The target is purine nucleoside phosphorylase from a Saprospiraceae bacterium.

Target sequence: MNDYFKIIGPEWPELSNVNAFTILSNSKLGEPVFFNGESEIANENRNKLEMYIKPKIPIHWIKQIHSNKIIELPASNDIEADGSFTNVPGIVCAVKTADCLPIVFTNSKCTKVGIVHAGWRGLYNEIIGNMIAKLNEPIKDLLVWIGPGISSESYEVGSEIYDKFTNLDINFGSAFTKKINGKYQADLYMIAKIQLINLGVKTSQISGAKWDTFSNLDLHSSRRDGERSGRMATVVWINE

Starting minibinder sequence: MKITRVTSEDDLAAFARRLRRASRFVAVAAEEEGREVLDVALQFDDERDPSGRPAVEEYFVPADPELIARVKRLLREAR

Computed backbone of the complex, before any changes:
């Protein structure tokens, strides 16, 4: 039985008032840790997370639908969205993922935080740009951490996805590698980085983007495990 | 919120005593500069913090592999 959470997160040493991390499945050490569903285990994990963070209000678990919609917290329960943001200390923005990118945003003054769940649909529909617009902070002041997602080596997609992105901008082609079977390996990390850079975010402001959920058994992967996969939680908040 | 560091045998003994009284706990393992650290929260349902929520005591175990292993053993025995 897993008696503890294992986490990874951004290394932002000059930011003392923002906390962010992904809670891993930690499956190598026992039963996986997951945050989706209504099982006793999932409920206990959400309760342990609440106990650890001690948020000002209960964590709002958005209903993710692979959209580009972003909500401001605090908000009512049951809101369909794929990202959230807040400027209120103690309010936690959270997403659940297994392959899709959890992308965390803050500003250097630690006054705003946000998070998005970004798969190819959300990226195609500009969820990153929507978040940056909602935060409404100078681009030069943003810090962005791209948490664990599926790497290109493990993420085969059809040509229609390649066509969608390259029709937006030919430069997205660099995020795809054509396979002999006519399909493509897609690099979600590279797509996200291209979008961030096009919006004026410098590479020095972007961190993470270095995991493969498929090949790493301490991370949940829907591509690997199908409907049996759990979901990792990624969170961000400003200290009260 | 006060975070108590666990660095000595006395610290470990005091932690073990509070753990036995705790209603629940959560432990979080992270890395600092490539070395494992452990953060432990103990909840006491019979005590309240100023906001009316169950009281929580936080403990930090620095990057000392043997100390971390001893704390993990205490946590396993307490569940």
């Amino acid at each position: 039985m897993n008696d503890y959470f294992k986490i990874i997160g951004p290394e932002w040493p000059e930011l003392s008032n923002v906390n962010a991390f992904t809670i891993l499945s930690n499956s190598k050490l026992g039963e996986p840790v997951f945050f989706n569903g209504e099982s006793e285990i999932a409920n206990e994990n959400r309760n342990k997370l609440e106990m650890y963070i001690k948020p000002k209000i209960p964590i709002h678990w958005i209903k993710q639908i692979h959209s580009n919609k972003i909500i401001e917290l605090p908000a009512s329960n049951d809101i369909e969205a794929d990202g959230s943001f807040t400027n209120v200390p103690g309010i936690v923005c959270a997403v659940k993922t297994a392959d899709c990118l959890p992308i965390v945003f803050t500003n250097s003054k630690c006054t705003k935080v946000g998070i998005v769940h970004a798969g190819w649909r959300g990226l195609y529909n500009e969820i990153i740009g929507n978040m940056i617009a909602k935060l409404n902070e100078p681009i030069k002041d943003l810090l962005v951490w791209i948490g664990p997602g599926i790497s290109s080596e493990s993420y085969e997609v059809g040509s229609e996805i390649y066509d969608k992105f390259t029709n937006l901008d030919i430069n997205f082609g660099s995020a795809f590698t054509k396979k002999i079977n006519g399909k493509y390996q897609a690099d979600l990390y590279m797509i996200a980085k291209i979008q961030l850079i096009n919006l004026g975010v410098k590479t020095s402001q972007i961190s993470g983007a270095k995991w493969d959920t498929f090949s790493n058994l301490d991370l949940h992967s829907s591509r690997r495990d199908g409907e049996r996969s759990g979901r990792m939680a990624t969170v961000v908040w400003i200290n009260e | 919120m006060k975070i108590t560091r666990v660095t000595s045998e006395d610290d470990l003994a005091a932690f073990a005593r509070r753990l036995r009284r705790a209603s629940r706990f959560v432990a979080v393992a992270a890395e600092e500069e490539g070395r494992e650290v452990l953060d432990v929260a103990l909840q006491f349902d019979d005590e309240r913090d100023p906001s009316g929520r169950p009281a929580v005591e936080e403990y930090f175990v620095p990057a000392d592999p043997e100390l971390i292993a001893r704390v993990k053993r205490l946590l396993r025995e307490a569940r």

Every structure here is a computed model, and every binding outcome is a prediction drawn from such models rather than a measurement.

The first step makes R24H and A29Y in the binder's first strand. R24 grazes target M51, while A29 rests against target Y4 and forms backbone hydrogen bonds with target F5 and I7. Do these edits damage binding?

Result: They do; predicted binding suffers badly. Y29 keeps the backbone bonds and also reaches target K6 and K28, but binder K72 loses target Y4. The large ring may disturb the packing around Y4. The starting sequence remains the working design.

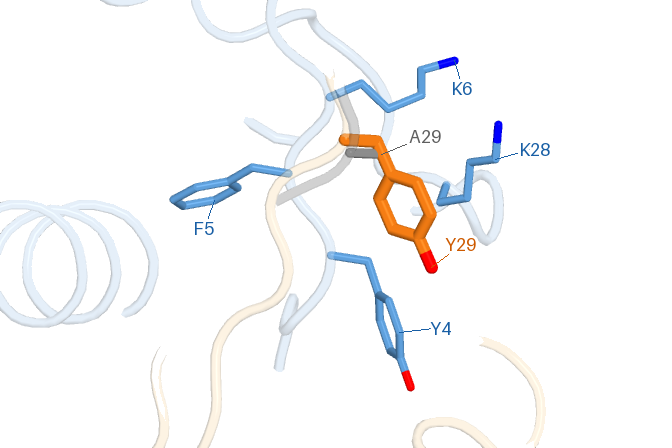
A29Y beside target Y4, F5, K6 and K28, with the old side chain gray, the new one orange and target residues blue. Only one of the repeated predictions is pictured each time, with dashes for its possible hydrogen bonds; the text goes by what most predictions agree on, which may be fewer bonds.

Binder M1, in a loop, touches target K54, and V26, in the first strand, nestles among target F5, K48, M51 and Y52. If a variant with M1Q and V26E were built, would it beat the working design?

Result: Probably not; it is predicted to fall far short, and the model cannot place it reliably on the target. One likely cause is the cost of burying a glutamate among largely nonpolar neighbors.

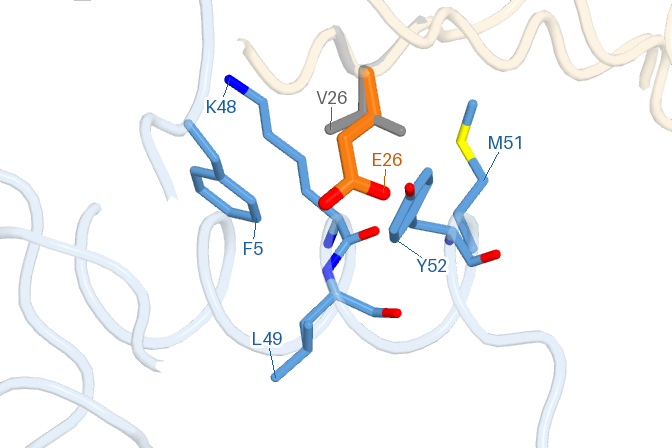
V26E overlaid on the earlier design's pose, with target F5, K48, L49, M51 and Y52.

In the binder's second strand, D39 hydrogen-bonds to target Y52 and Q43 lies against target M51. R73, in the second helix, has no lasting target contact. Would D39S, Q43L and R73A be worth keeping?

Result: No, predicted binding declines steeply. L43 still meets target M51, but S39 only brushes Y52, and binder V26 loses target F5. Giving up the hydrogen bond with nothing to replace it may be part of the cost.

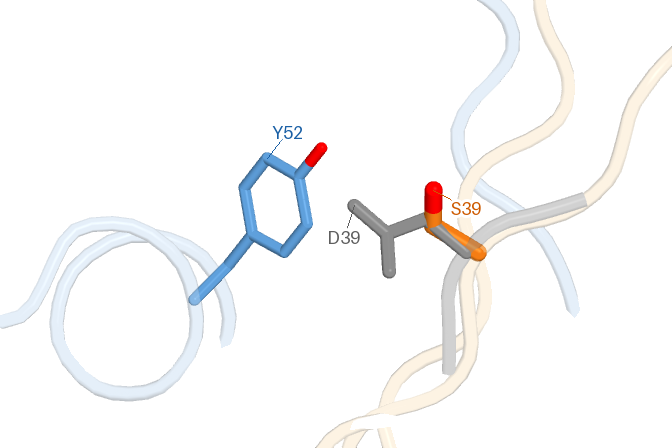
D39S beside target Y52.

The next step pairs M1K with A27K. Binder M1 touches target K54, while first-strand A27 sits against target Y4 and pairs with the backbone of F5. Before we order this variant, does it hurt binding?

Result: Yes, severely, by prediction. K1 hydrogen-bonds to the backbone of target I53 and K27 keeps alanine's contacts, but binder K72 leaves target Y4. A long, charged chain may fit poorly beside that ring, though the contacts hardly explain so large a drop.

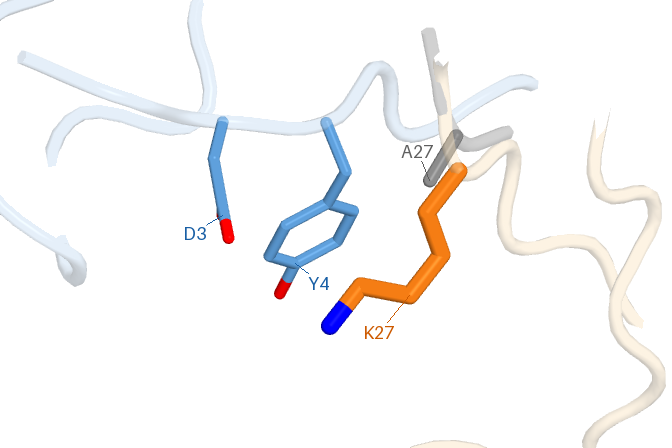
A27K beside target D3 and Y4.

Now consider R24A, A29V and R76D. Binder R24 grazes target M51, A29 touches target Y4 while pairing with F5 and I7, and second-helix R76 just reaches target D3. Is binding damaged?

Result: It isn't; predicted binding improves, and all three edits enter the working design. V29 keeps the backbone bonds but loses the Y4 contact, D76 hydrogen-bonds to target Y4, and binder A41 now meets target Y52. Valine's preference for strands and the new hydrogen bond could both help, but their effects cannot be separated.

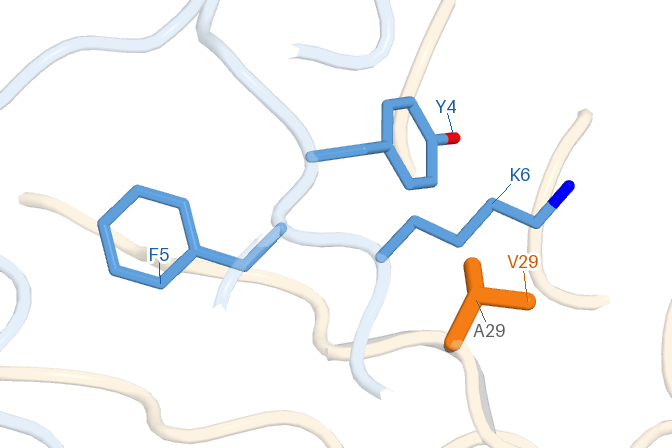
A29V beside target Y4, F5 and K6.

Binder A27 contacts target Y4 and the F5 backbone, whereas loop residue S51 has no steady partner on the target. Would a variant with A27P and S51T outdo the working design?

Result: Probably not; it is expected to fall short. P27 retains both contacts, and binder V29 gains one with target Y4, so the contacts do not explain the decline.

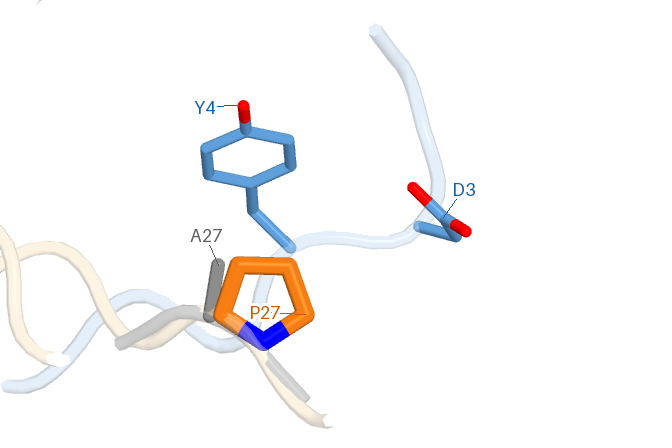
A27P beside target D3 and Y4.

First-strand F25 skims target D3, K48 and M51. Third-strand R53 hydrogen-bonds to the backbone of target P55, although it lies near the like charge of target K54. If we adopted F25L and R53W, would they be worth keeping?

Result: No, predicted binding falls sharply, and no dependable docked arrangement emerges. Tryptophan removes the charge repulsion but may sacrifice arginine's hydrogen bond, and F25L could unsettle the binder's own fold.

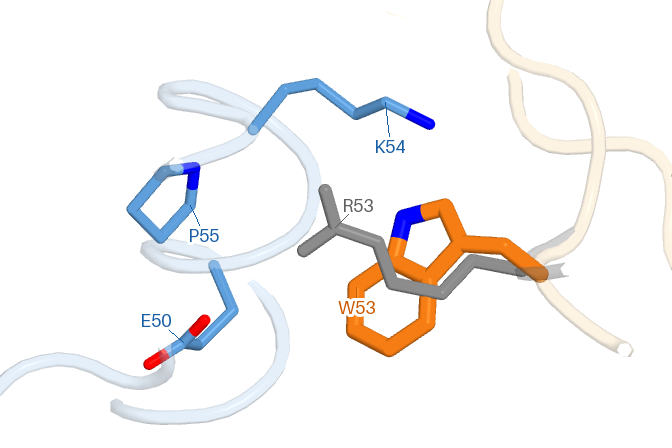
R53W overlaid on the earlier design's pose, with target E50, K54 and P55.

Two binder loop residues form salt bridges: D49 with target K54, and R79 with target D3. R79 also touches target M1. Before D49N and R79K go on the order sheet, do they hurt binding?

Result: Yes, modeled binding suffers greatly. K79 preserves the bridge to D3, but neutral N49 loses its hold on the target. Binder E58 takes up a bridge to K54, which may be a poor substitute for the original.

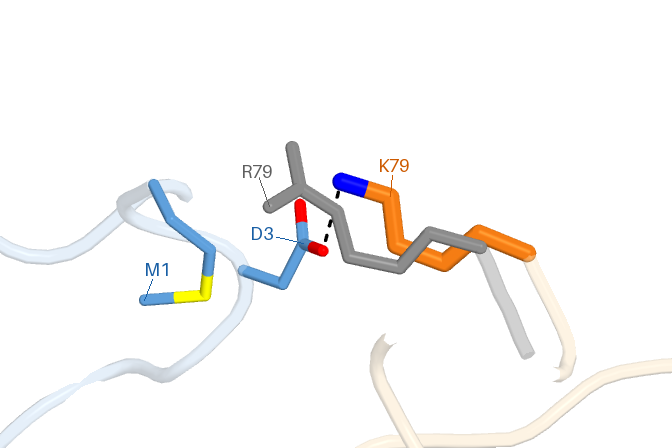
R79K beside target M1 and D3.

This step combines Q43E, A63P and R73A. Binder Q43 rests on target M51, while A63, in a loop, and R73, in the second helix, make no consistent target contact. Does the combination damage binding?

Result: It does; predicted binding weakens. E43 stays against M51, but binder A41 loses target Y52. That loss may matter, as may indirect effects of the two edits away from the interface.

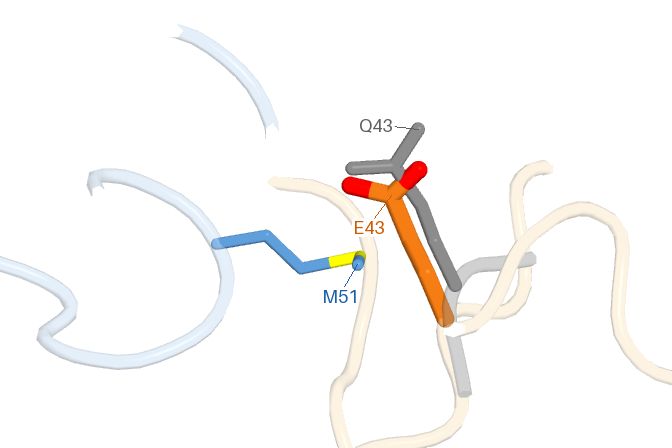
Q43E beside target M51.

Binder D39 touches and hydrogen-bonds to target Y52, which third-strand E58 only brushes. Assuming a variant with D39S and E58K were built, would it beat the working design?

Result: Most likely, yes; predicted binding improves, and both edits are carried forward. S39 lies against Y52, while K58 both leans on that tyrosine and hydrogen-bonds to its backbone. Since D39S also belongs to an earlier losing combination, lysine's new contacts may be what makes the aspartate dispensable.

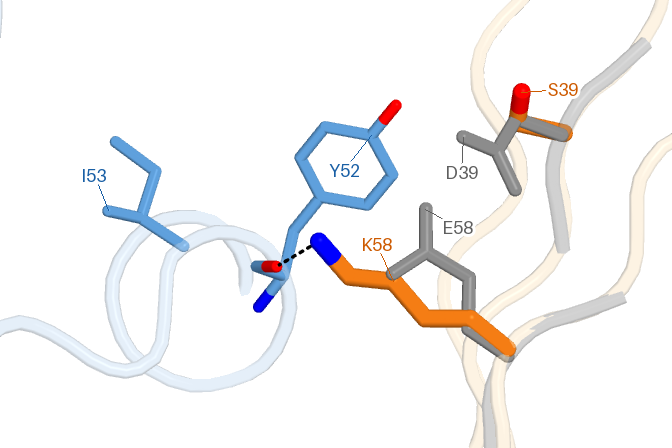
D39S and E58K beside target Y52 and I53.

Binder D49 still bridges to target K54, and second-helix L75 sits against target Y4. Would the hydrophobic replacements D49V and L75W earn their place?

Result: No, computed binding declines heavily. W75 reaches target D3 as well as Y4, but V49 disengages, and binder R79 loses its bridge to D3. The added aromatic surface apparently cannot repay two lost salt bridges.

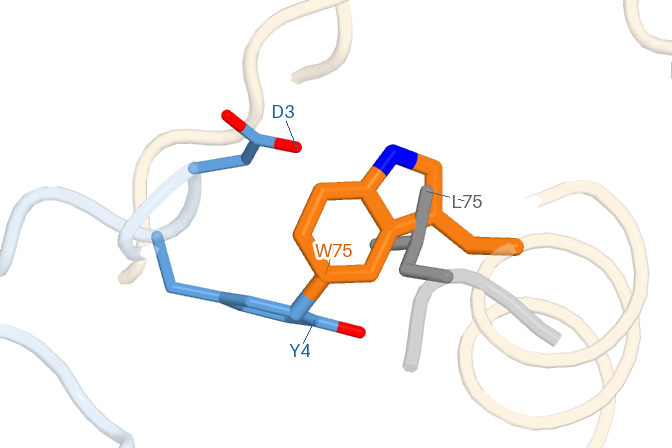
L75W beside target D3 and Y4.

Next come A41Q and R53H. Second-strand A41 presents its methyl group to target Y52, and binder R53 hydrogen-bonds to the backbone of target P55. Before ordering them, should we expect harm to binding?

Result: Yes, the predicted loss is large, and the binder's placement becomes uncertain. Glutamine may be too big for the space beside Y52, and histidine too short to reach P55.

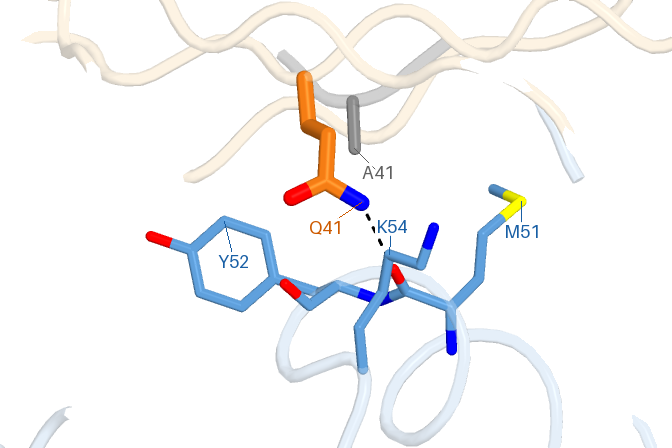
A41Q beside target M51, Y52 and K54.

Binder S39 touches target Y52, and the terminal R79 lies against target D3, forming a salt bridge. Do S39Y and R79N damage binding?

Result: They don't; predicted binding is about level, and the working design stays as it is. Y39 still meets Y52, and N79 hydrogen-bonds to D3. Position 39 seems able to accept a ring and position 79 a neutral polar group, although a gain at one could mask a loss at the other.

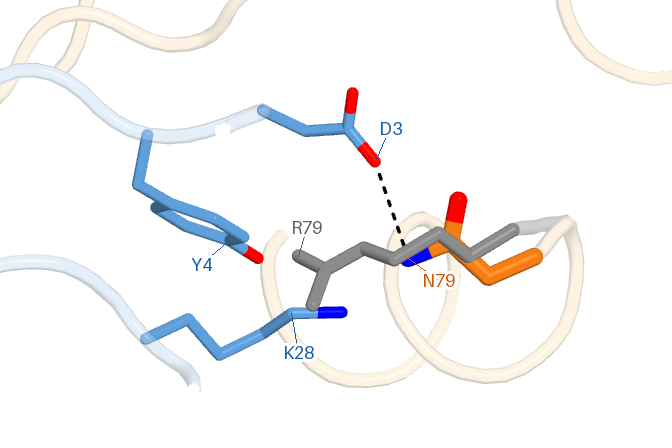
R79N beside target D3, Y4 and K28.

Binder V26 fits among target F5, K48, M51 and Y52, first-strand A30 touches target I7, and A41 touches target Y52. Would a variant carrying V26Y, A30Y and A41W bind better than the working design?

Result: Probably not; it is predicted to trail far behind, with no convincing fit to the target. Three large rings probably overfill an interface where small side chains already reach their partners.

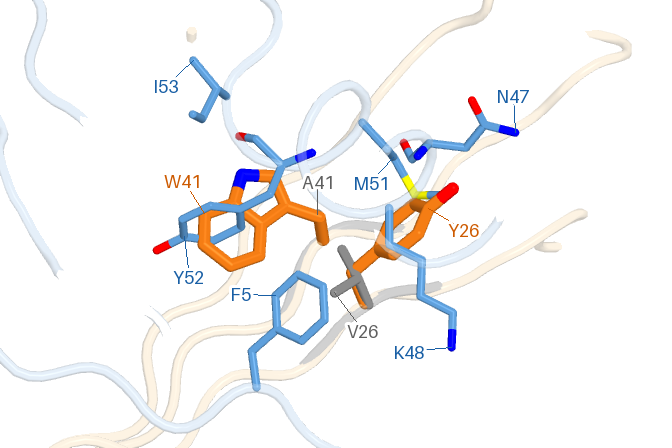
V26Y and A41W overlaid on the earlier design's pose, with target F5, N47, K48, M51, Y52 and I53.

First-strand V28 contacts target F5, I7 and Y52, and binder L75 contacts target Y4. If V28T and L75F were adopted, would we want to keep them?

Result: No, predicted binding drops a long way. T28 keeps its neighbors and adds a hydrogen bond to Y52, while F75 keeps Y4 and bonds through its backbone to target N2. However, binder K58 stops leaning on Y52, D76 loses its bond to Y4, and R79 loses its bridge to target D3. The polar threonine or the bulkier phenylalanine may disrupt more than the new bonds supply.

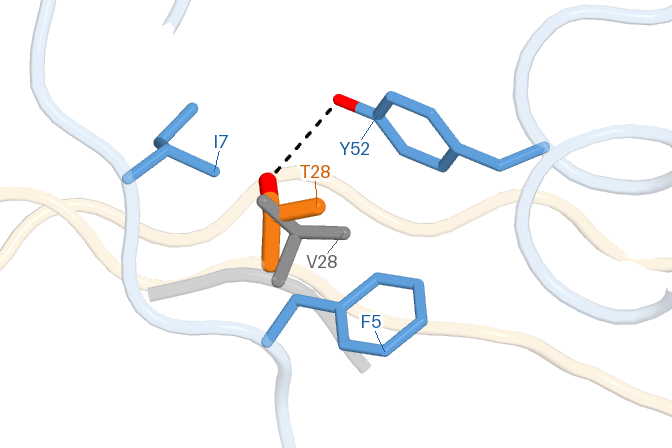
V28T beside target F5, I7 and Y52.

This step joins A27P and Q43E. Binder A27 meets target Y4 and the F5 backbone, and Q43 meets target M51. Before the pair goes on the order sheet, does it hurt binding?

Result: No, it is predicted to help, and both edits join the working design. P27 adds target M1 and keeps its other contacts, including the backbone bond, which proline can accept through its carbonyl. E43 stays on target M51, and binder A24 settles against it too. Meanwhile binder V26 loses target Y52, and the L75 packing and D76 hydrogen bond to target Y4 disappear. Each edit appears in an earlier losing step, so its value probably depends on the surrounding sequence.

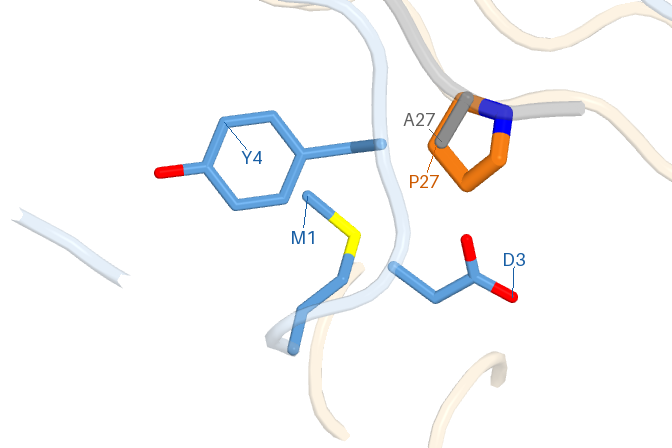
A27P beside target M1, D3 and Y4.

Binder V29 touches target Y4 and pairs with F5 and I7. Binder S39 and K58 both lie against target Y52, with K58 also bonding to its backbone. Would V29A, S39E and K58R together beat the working design?

Result: Probably not; modeled binding is much poorer. E39 gains a hydrogen bond to Y52 and the backbone bonds survive, but A29 no longer touches Y4 and R58 no longer lies against Y52. Binder A24 also loses target M51. Close packing on the two tyrosines may matter more than an extra hydrogen bond.

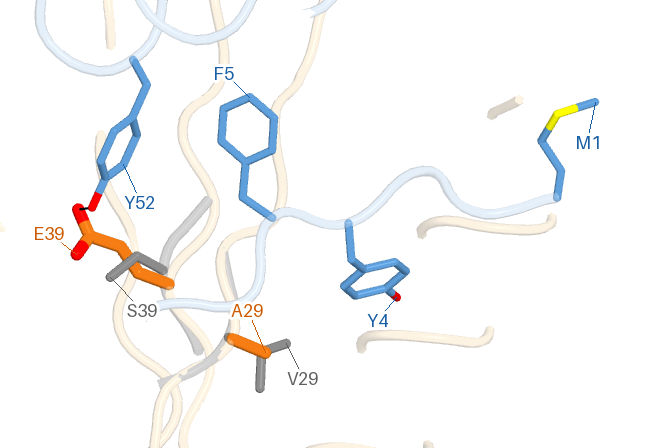
V29A and S39E beside target M1, Y4, F5 and Y52.

In the second strand, binder S39 contacts target Y52 and E43 contacts target M51. Are S39R and E43L worth adopting?

Result: No, predicted binding declines sharply. L43 keeps M51, but R39 only skims target I7 and Y52. Despite gains elsewhere, including a bridge from binder R53 to target E240, binder A24, V26 and K58 lose their packing against target M51, F5 and Y52, respectively. Arginine may repel nearby K58. Leucine is also suspect, since both variants containing L43 lose the contact between V26 and F5.

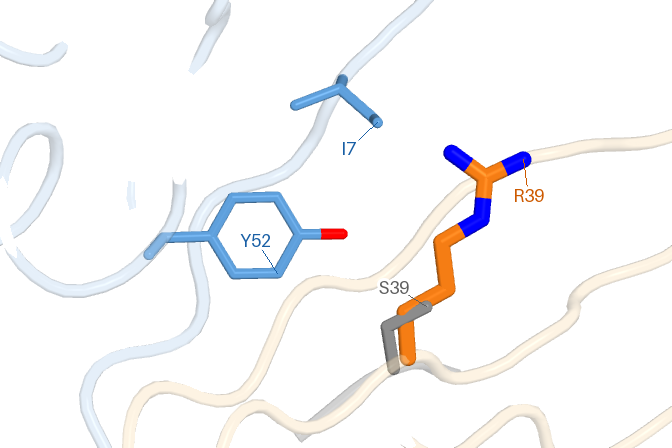
S39R beside target I7 and Y52.

The best design overall carries R24A, A27P, A29V, D39S, Q43E, E58K and R76D. It is predicted to bind far better than the start, and its interface is modeled with confidence.

Final sequence: MKITRVTSEDDLAAFARRLRRASAFVPVVAEEEGREVLSVALEFDDERDPSGRPAVEKYFVPADPELIARVKRLLDEAR

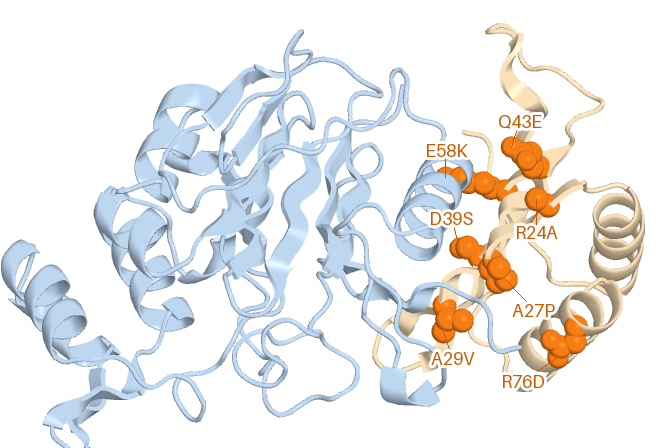
The whole final complex, with the target pale blue, the binder pale orange and side chains that differ from the start as orange spheres.

What, then, does this target want? The predictions favor a binder strand whose positions 27 and 29 pair with the backbone of target F5 and I7. They favor compact, nonpolar side chains along it (A24, V26, P27, V28, V29 and A30) to cover target Y4, F5, I7, M51 and Y52. Around target Y52, they favor a small A41 and lysine at 58 alongside serine at 39, where tyrosine also seems tolerated. At the edges, the preferred design puts E43 on target M51, keeps acidic D49 for target K54 and R53 for the P55 backbone, and offers target D3 a polar partner at 79. Its second helix covers target M1 with K72, L75 and D76.

The predictions disfavor combinations that put large rings at binder positions 26, 29, 30, 41 or 75, put charged or polar groups at 26 through 28, place leucine at 43, or replace D49 or R53. Because every step changes several residues, these preferences are inferences from combinations, and an edit that loses in one setting can belong to a better design in another.